Interviewer: A lone cysteine sits among acidic side chains on our target, an FHA domain-containing protein from Guyparkeria.

The target sequence is: MGEESGADFRCGIVDVLEAAALHKRHAEVQVDGRWRRVRVIDVVTDHGEDWVVLPEDDRLAVSRIEKARPER

The starting minibinder, 91 residues long, is: GPFKALERLLKENKKISESLKEEFKKNKKKFLKDLKSGDLEKRILVLKFVARLLGRASDEEFEEVRKEFKESFGVDFIIIDGIVNFRLLNV

This is the structural model for those sequences.
């Protein structure tokens, strides 16, 4: 369950990820029912789909993310 | 209004989800305020949102929004390796 600093959960999933990328912070994302802590390099749209760019040329489809929250 | 081309994109484009269209609708006034502010981070976040919309746009839709944002907000959207980016004009 995510920690809150008031307004954090009012943002959409991509809003959380974009803020994390901008501030060079990690975010926590829920994928397949499990939380992962990830360094968000960028969020991009490629061929009509949104992707989170991760370190070491990895990426995660936003469509697979069930919930997102800022790093505590 | 200030988002004539962008709103036309949202009205006519079939690849942009209804949730994305609603997100713009709910935040339109805030986005305009942020784009006109002196706060670089707020401007970047709005431009990142618009770039997501443009990632689903046809070439014609892209150019209409690109022209509108260049003229109204001093921002030029560009495509690099299939990904929509932007640069701020008039520093």
């Amino acid at each position: 369950m995510g920690e809150e600093s008031g307004a954090d959960f009012r943002c959409g999933i991509v809003d959380v990820l974009e803020a994390a990328a901008l501030h060079k912070r990690h975010a926590e994302v829920q994928v397949d029912g499990r939380w992962r802590r990830v360094r968000v390099i960028d969020v991009v749209t490629d061929h009509g789909e949104d992707w989170v760019v991760l370190p070491e040329d990895d990426r995660l489809a936003v469509s697979r993310i069930e919930k997102a929250r800022p790093e505590r | 209004g200030p988002f004539k081309a962008l709103e036309r994109l949202l009205k006519e484009n079939k690849k942009i989800s209804e949730s994305l269209k609603e997100e713009f609708k709910k935040n339109k006034k805030k986005f305009l305020k942020d784009l006109k502010s002196g706060d670089l981070e707020k401007r970047i976040l709005v431009l990142k949102f618009v770039a997501r919309l443009l990632g689903r746009a046809s070439d014609e839709e892209f150019e209409e929004v690109r022209k509108e944002f260049k003229e109204s907000f001093g921002v030029d959207f560009i495509i690099i390796d299939g990904i929509v980016n932007f640069r701020l004009l008039n520093v």

How do they meet?

Designer: The binder's third helix lies against target Val14, Glu18 and Leu22, and its second strand against target Val44 and Asp46. None of these binders has been made or tested; structures and binding effects alike are predictions.

Interviewer: The first trial is Ser19→Glu + Glu41→Asp. Does it enhance affinity over the start?

Designer: Yes, predicted affinity is enhanced, and both changes carry forward. The contacts don't explain why. Binder position 19, in helix 2, has no steady contact either way here, while Asp41, in helix 3, stays against target Leu22 but loses the hydrogen bond to His23.

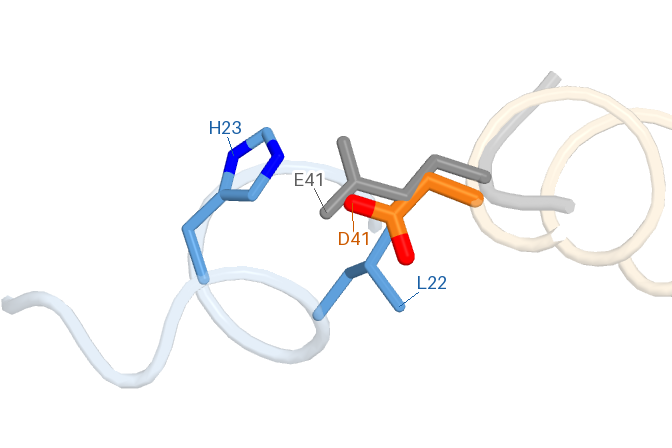
Glu41→Asp beside target Leu22 and His23, with the old side chain gray, the new one orange and target residues blue. These views use one predicted model apiece and draw its polar contacts as dashes; a bond that most other predictions lack is treated as absent in the text.

Interviewer: With Asn85→Arg, does the binder become less sticky?

Designer: No, it is predicted to be stickier, so the change stays. The asparagine, in strand 2, has no lasting partner on the target. Arginine is longer and positive, and forms a salt bridge with target Asp42.

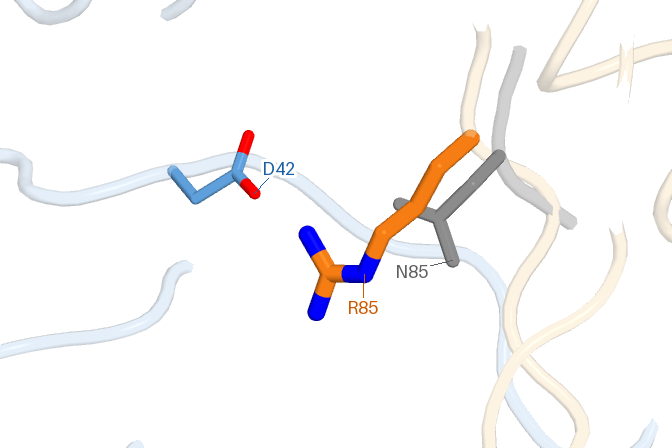
Asn85→Arg beside target Asp42.

Interviewer: If we make Leu20→Tyr + Lys48→Asn, do we lose affinity?

Designer: Yes, predicted affinity falls sharply, and no reliable complex emerges. Binder Lys48, in helix 3, bridges target Glu18 and Asp42 and bonds to the Val43 backbone, which short, neutral asparagine is unlikely to reproduce. Binder Leu20 only grazes target Cys11, but a bulkier tyrosine could also hurt.

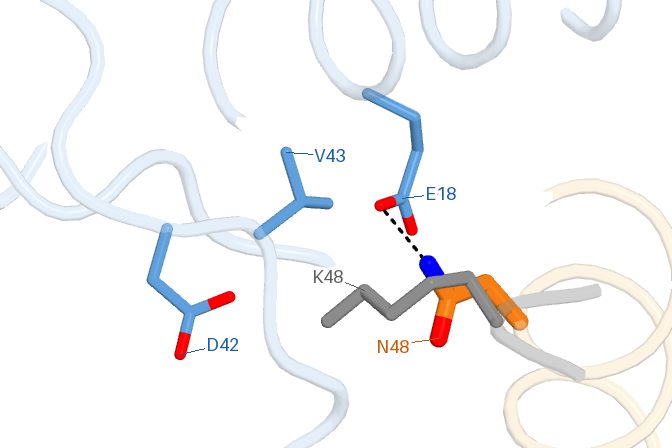
Lys48→Asn beside target Glu18, Asp42 and Val43.

Interviewer: Does Glu23→Asp + Arg52→Met enhance affinity over the best design so far?

Designer: No, computed affinity is greatly diminished, and the binder's placement is uncertain. Binder Arg52, in helix 3, rests on target Val14 and pairs with Asp50; methionine cannot supply that charge. Shortening binder Glu23, which touches target Cys11 from helix 2, may contribute.

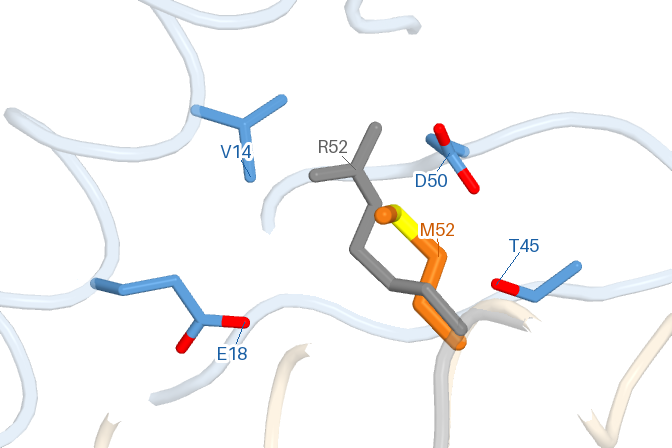
Arg52→Met laid onto the earlier pose, with target Val14, Glu18 and Asp50.

Interviewer: Is the binder less sticky with Glu19→Ser + Ile79→Pro?

Designer: Yes, far less by prediction, with no dependable pose. In the best design so far, binder Glu19 now nestles against target Ala7, Asp8, Arg10 and Cys11, bonding to the backbone of the last two. Serine may fall short. Binder Ile79 makes no steady contact, but proline could disrupt strand 1.

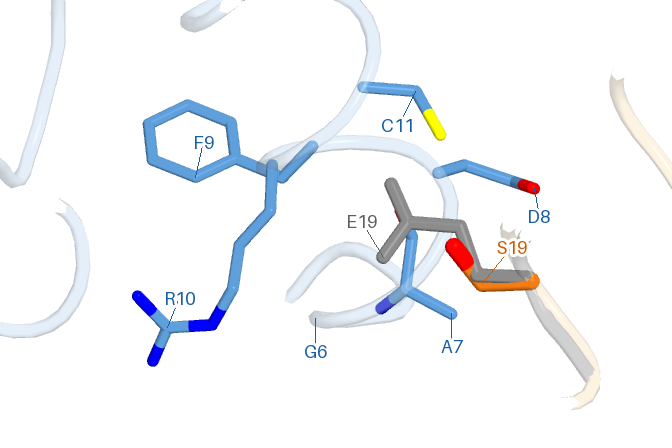
Glu19→Ser laid onto the earlier pose, with target Gly6 through Cys11.

Interviewer: Do we lose affinity with Glu19→Asp + Arg85→Gly?

Designer: Yes, the modelled loss is large. The shorter aspartate gives up the backbone bonds and merely brushes target Asp8 and Cys11, while glycine removes the bridge to target Asp42. Either loss could matter.

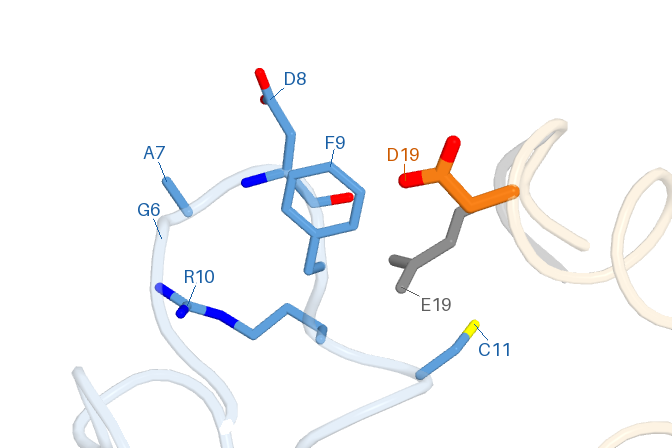
Glu19→Asp beside target Asp8, Arg10 and Cys11.

Interviewer: Does Arg56→Ser show enhanced affinity?

Designer: No, it is predicted to be much diminished, and the pose becomes unclear. Binder Arg56, in helix 3, forms a second salt bridge to target Asp50. Serine has neither the reach nor the charge, which suggests that the bridge from binder Arg52 is not enough alone.

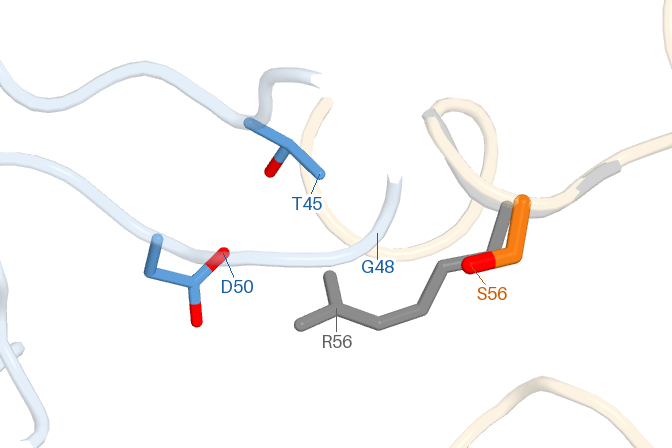
Arg56→Ser laid onto the earlier pose, with target Thr45, Gly48 and Asp50.

Interviewer: Does Glu19→Asp + Glu23→Arg make the binder less sticky?

Designer: No, it is expected to be about equally sticky, and neither change is kept. Binder Glu23 sits near the like charge of target Asp15, whereas arginine forms a salt bridge there and bonds to the Cys11 backbone. Binder Asp19, however, loses hold of the target, so a gain and a loss may cancel.

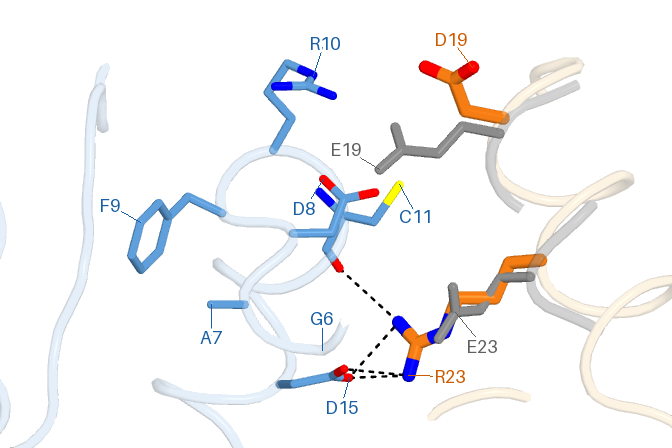
Glu19→Asp + Glu23→Arg beside target Arg10, Cys11 and Asp15.

Interviewer: If we make Glu23→Asn + Arg52→Leu, does affinity fall?

Designer: Yes, steeply in the prediction, leaving no trustworthy pose. Asparagine should ease the repulsion from target Asp15, but leucine cannot pair with target Asp50. That missing bridge is the likelier cause, though the changes aren't separated.

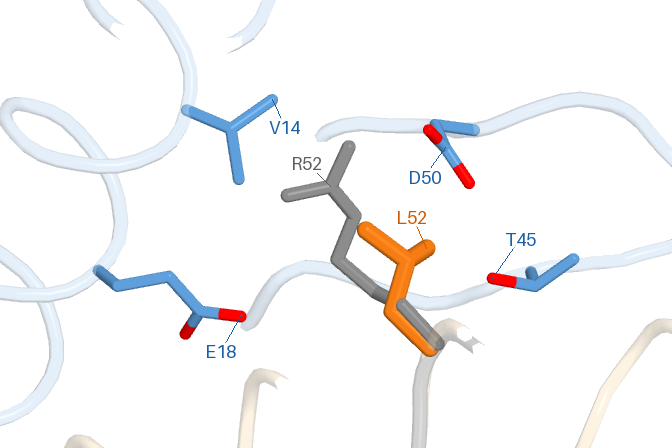
Arg52→Leu laid onto the earlier pose, with target Val14, Glu18 and Asp50.

Interviewer: Does Glu23→Tyr + Ser72→Asp enhance affinity?

Designer: Yes, computed affinity is enhanced, making this the best design so far. Tyrosine lays its ring against target Phe9 and Cys11 and hydrogen-bonds to Asp15, replacing a close approach of like charges. Binder position 72, in helix 4, has no steady contact before or after. The contacts point to tyrosine, but no variant isolates it.

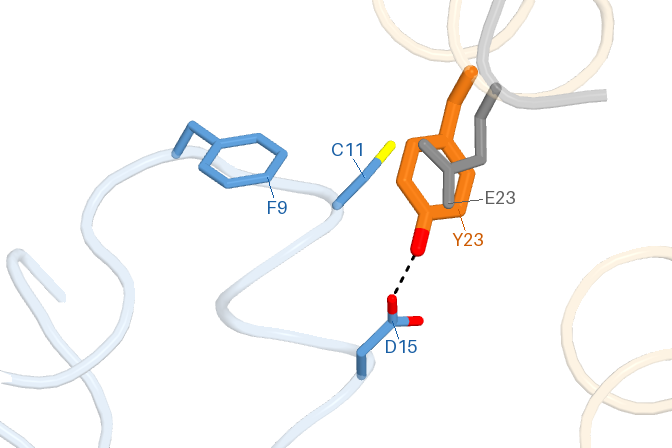
Glu23→Tyr beside target Phe9, Cys11 and Asp15.

Interviewer: With Ile83→Phe, is the binder less sticky?

Designer: Yes, it is modelled as far less sticky and cannot be placed with confidence. Binder Ile83, in strand 2, fits against target Val44 and Asp46. Phenylalanine is also hydrophobic, so its larger, flatter shape is probably the difficulty.

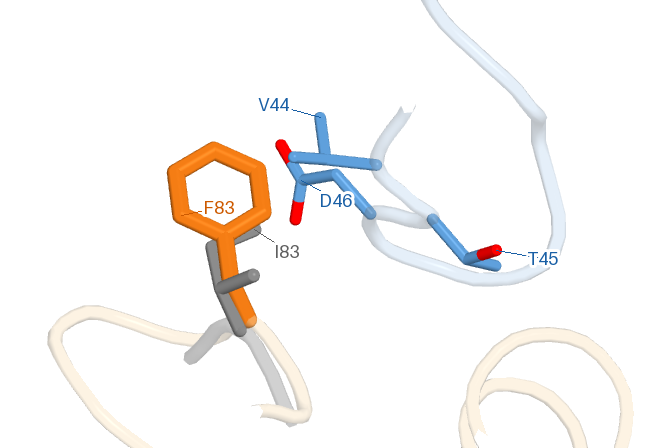
Ile83→Phe beside target Val44, Thr45 and Asp46.

Interviewer: Does Arg52→Lys cost us affinity?

Designer: Yes, predicted affinity drops a long way, with no settled pose. The charge survives, so the contacts with target Val14 and Asp50 seem to need arginine's extra reach or its broad, hydrogen-bonding guanidinium group. That also fits the methionine and leucine variants.

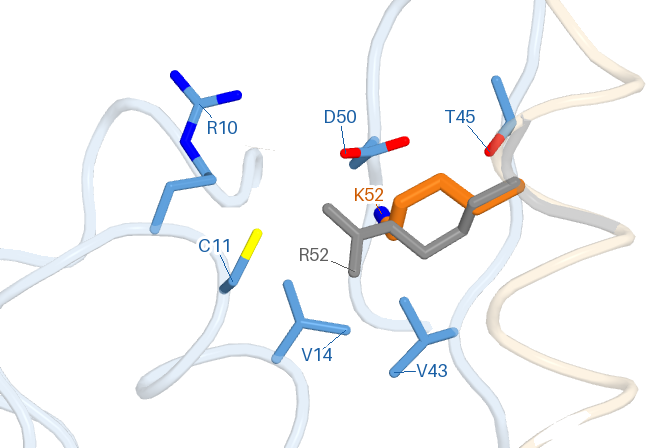
Arg52→Lys laid onto the earlier pose, with target Val14, Thr45 and Asp50.

Interviewer: Is affinity enhanced by Tyr23→Lys + Ile44→Ala?

Designer: No, modelled affinity is diminished. Lysine touches target Cys11 and pairs with Asp15, but gives up Phe9. Alanine, in helix 3, scarcely reaches target Leu22, where isoleucine packs. Elsewhere, binder Glu19 stops packing against target Arg10, and binder Asp41 loses a hydrogen bond to target His23 that is present in the best design so far.

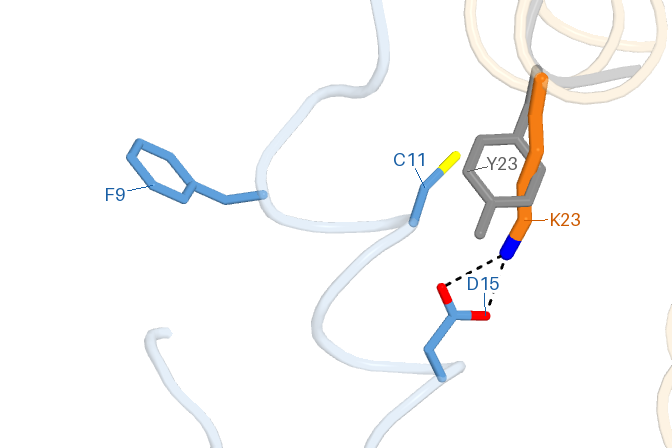
Tyr23→Lys beside target Phe9, Cys11 and Asp15.

Interviewer: Does the binder become less sticky with Asp41→Asn + Arg56→Gln?

Designer: Yes, much less according to the prediction, and its position is unresolved. Glutamine cannot replace arginine's salt bridge to target Asp50, echoing the serine variant. Asparagine may also alter the contacts with target Leu22 and His23.

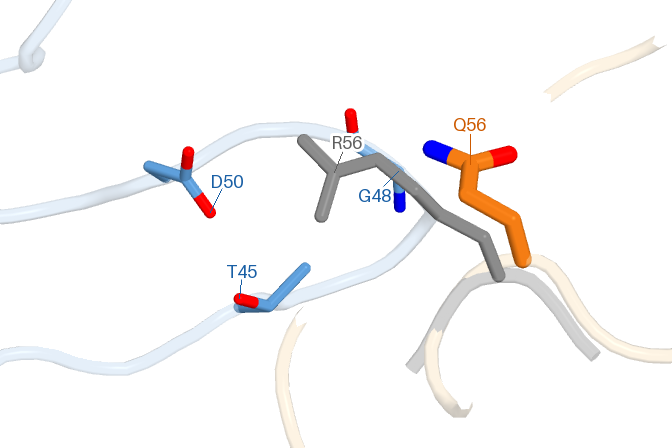
Arg56→Gln beside target Thr45, Gly48 and Asp50.

Interviewer: If we make Glu19→Met, do we lose affinity?

Designer: Yes, expected affinity falls. Methionine still lies against target Arg10 and Cys11 but makes no hydrogen bonds to their backbone. Together with the aspartate variants, this suggests that the position needs both glutamate's length and its carboxylate.

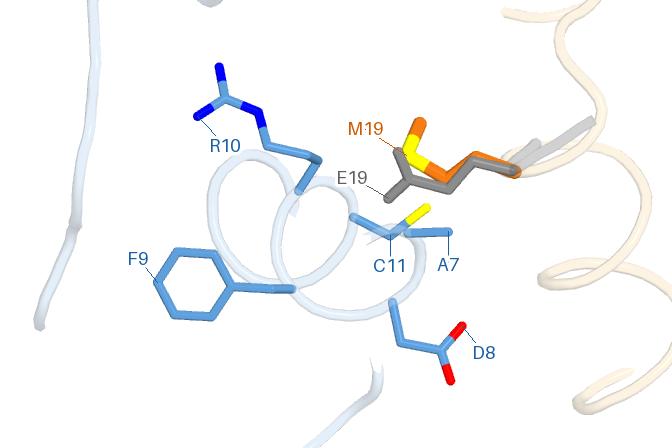
Glu19→Met beside target Ala7 through Cys11.

Interviewer: Does Arg56→His + Ile83→Ala show enhanced affinity?

Designer: No, predicted affinity is heavily diminished, without a convincing complex. Histidine is shorter than arginine and mostly neutral, so it probably misses target Gly48 and Asp50. Alanine offers little surface to target Val44 and Asp46. Both could contribute.

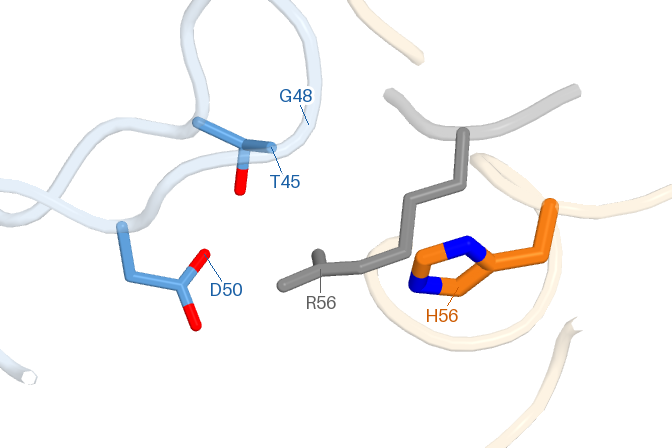
Arg56→His beside target Thr45, Gly48 and Asp50.

Interviewer: With Asp41→Glu, is the binder less sticky?

Designer: No, it is predicted to be about as sticky, and aspartate stays. Both acids touch target Leu22 and hydrogen-bond to His23, so either length appears to suit this spot.

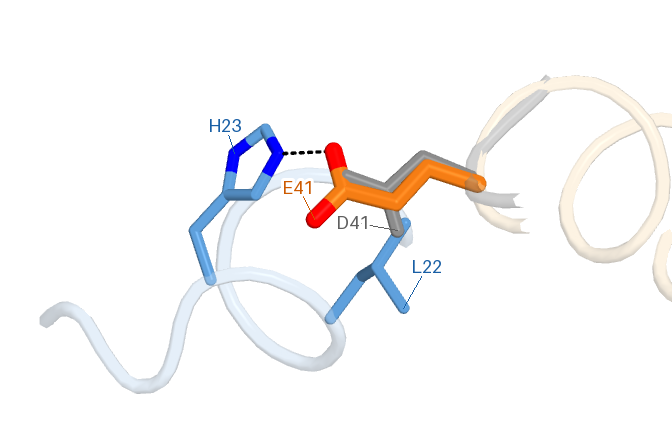
Asp41→Glu beside target Leu22 and His23.

Interviewer: Which design ranks best overall?

Designer: The one carrying Ser19→Glu + Glu23→Tyr + Glu41→Asp + Ser72→Asp + Asn85→Arg. It is predicted to bind far better than the start, with a confidently modelled interface.

Its sequence is: GPFKALERLLKENKKISEELKEYFKKNKKKFLKDLKSGDLDKRILVLKFVARLLGRASDEEFEEVRKEFKEDFGVDFIIIDGIVRFRLLNV

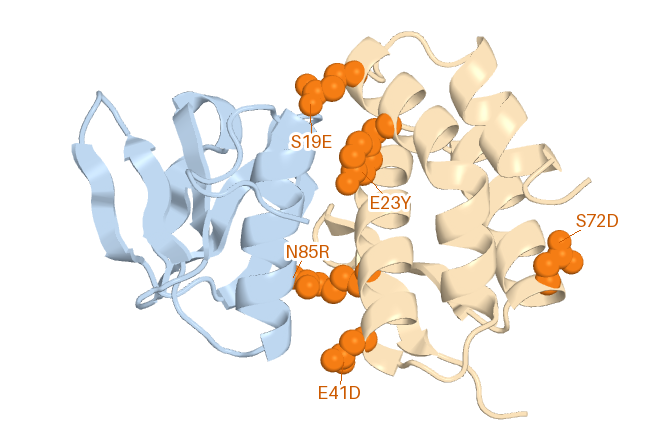
The whole final complex, with the target pale blue, the binder pale orange and side chains that differ from the start as orange spheres.

Interviewer: What does this target want from a binder?

Designer: The predictions favor positive side chains facing its acids: binder Arg52 and Arg56 at target Asp50, binder Lys48 between target Glu18 and Asp42, and binder Arg85 at that same Asp42. Around target Cys11, they favor glutamate at binder position 19 to reach the backbone, and apparently tyrosine at 23 to engage target Phe9 and Asp15.

Aliphatic side chains supply further packing: binder Leu20 against target Cys11, binder Ile44 and Leu45 against target Leu22, and binder Ile83 against target Val44. Binder position 41 accepts either acid.

The predictions argue against replacing binder Arg52, even with lysine, removing the charge at 56, losing the hydrogen bonds at 19, or putting phenylalanine at 83. Paired changes also suggest avoiding an acid at 23, asparagine at 48, alanine at 44 or 83, and proline in strand 1.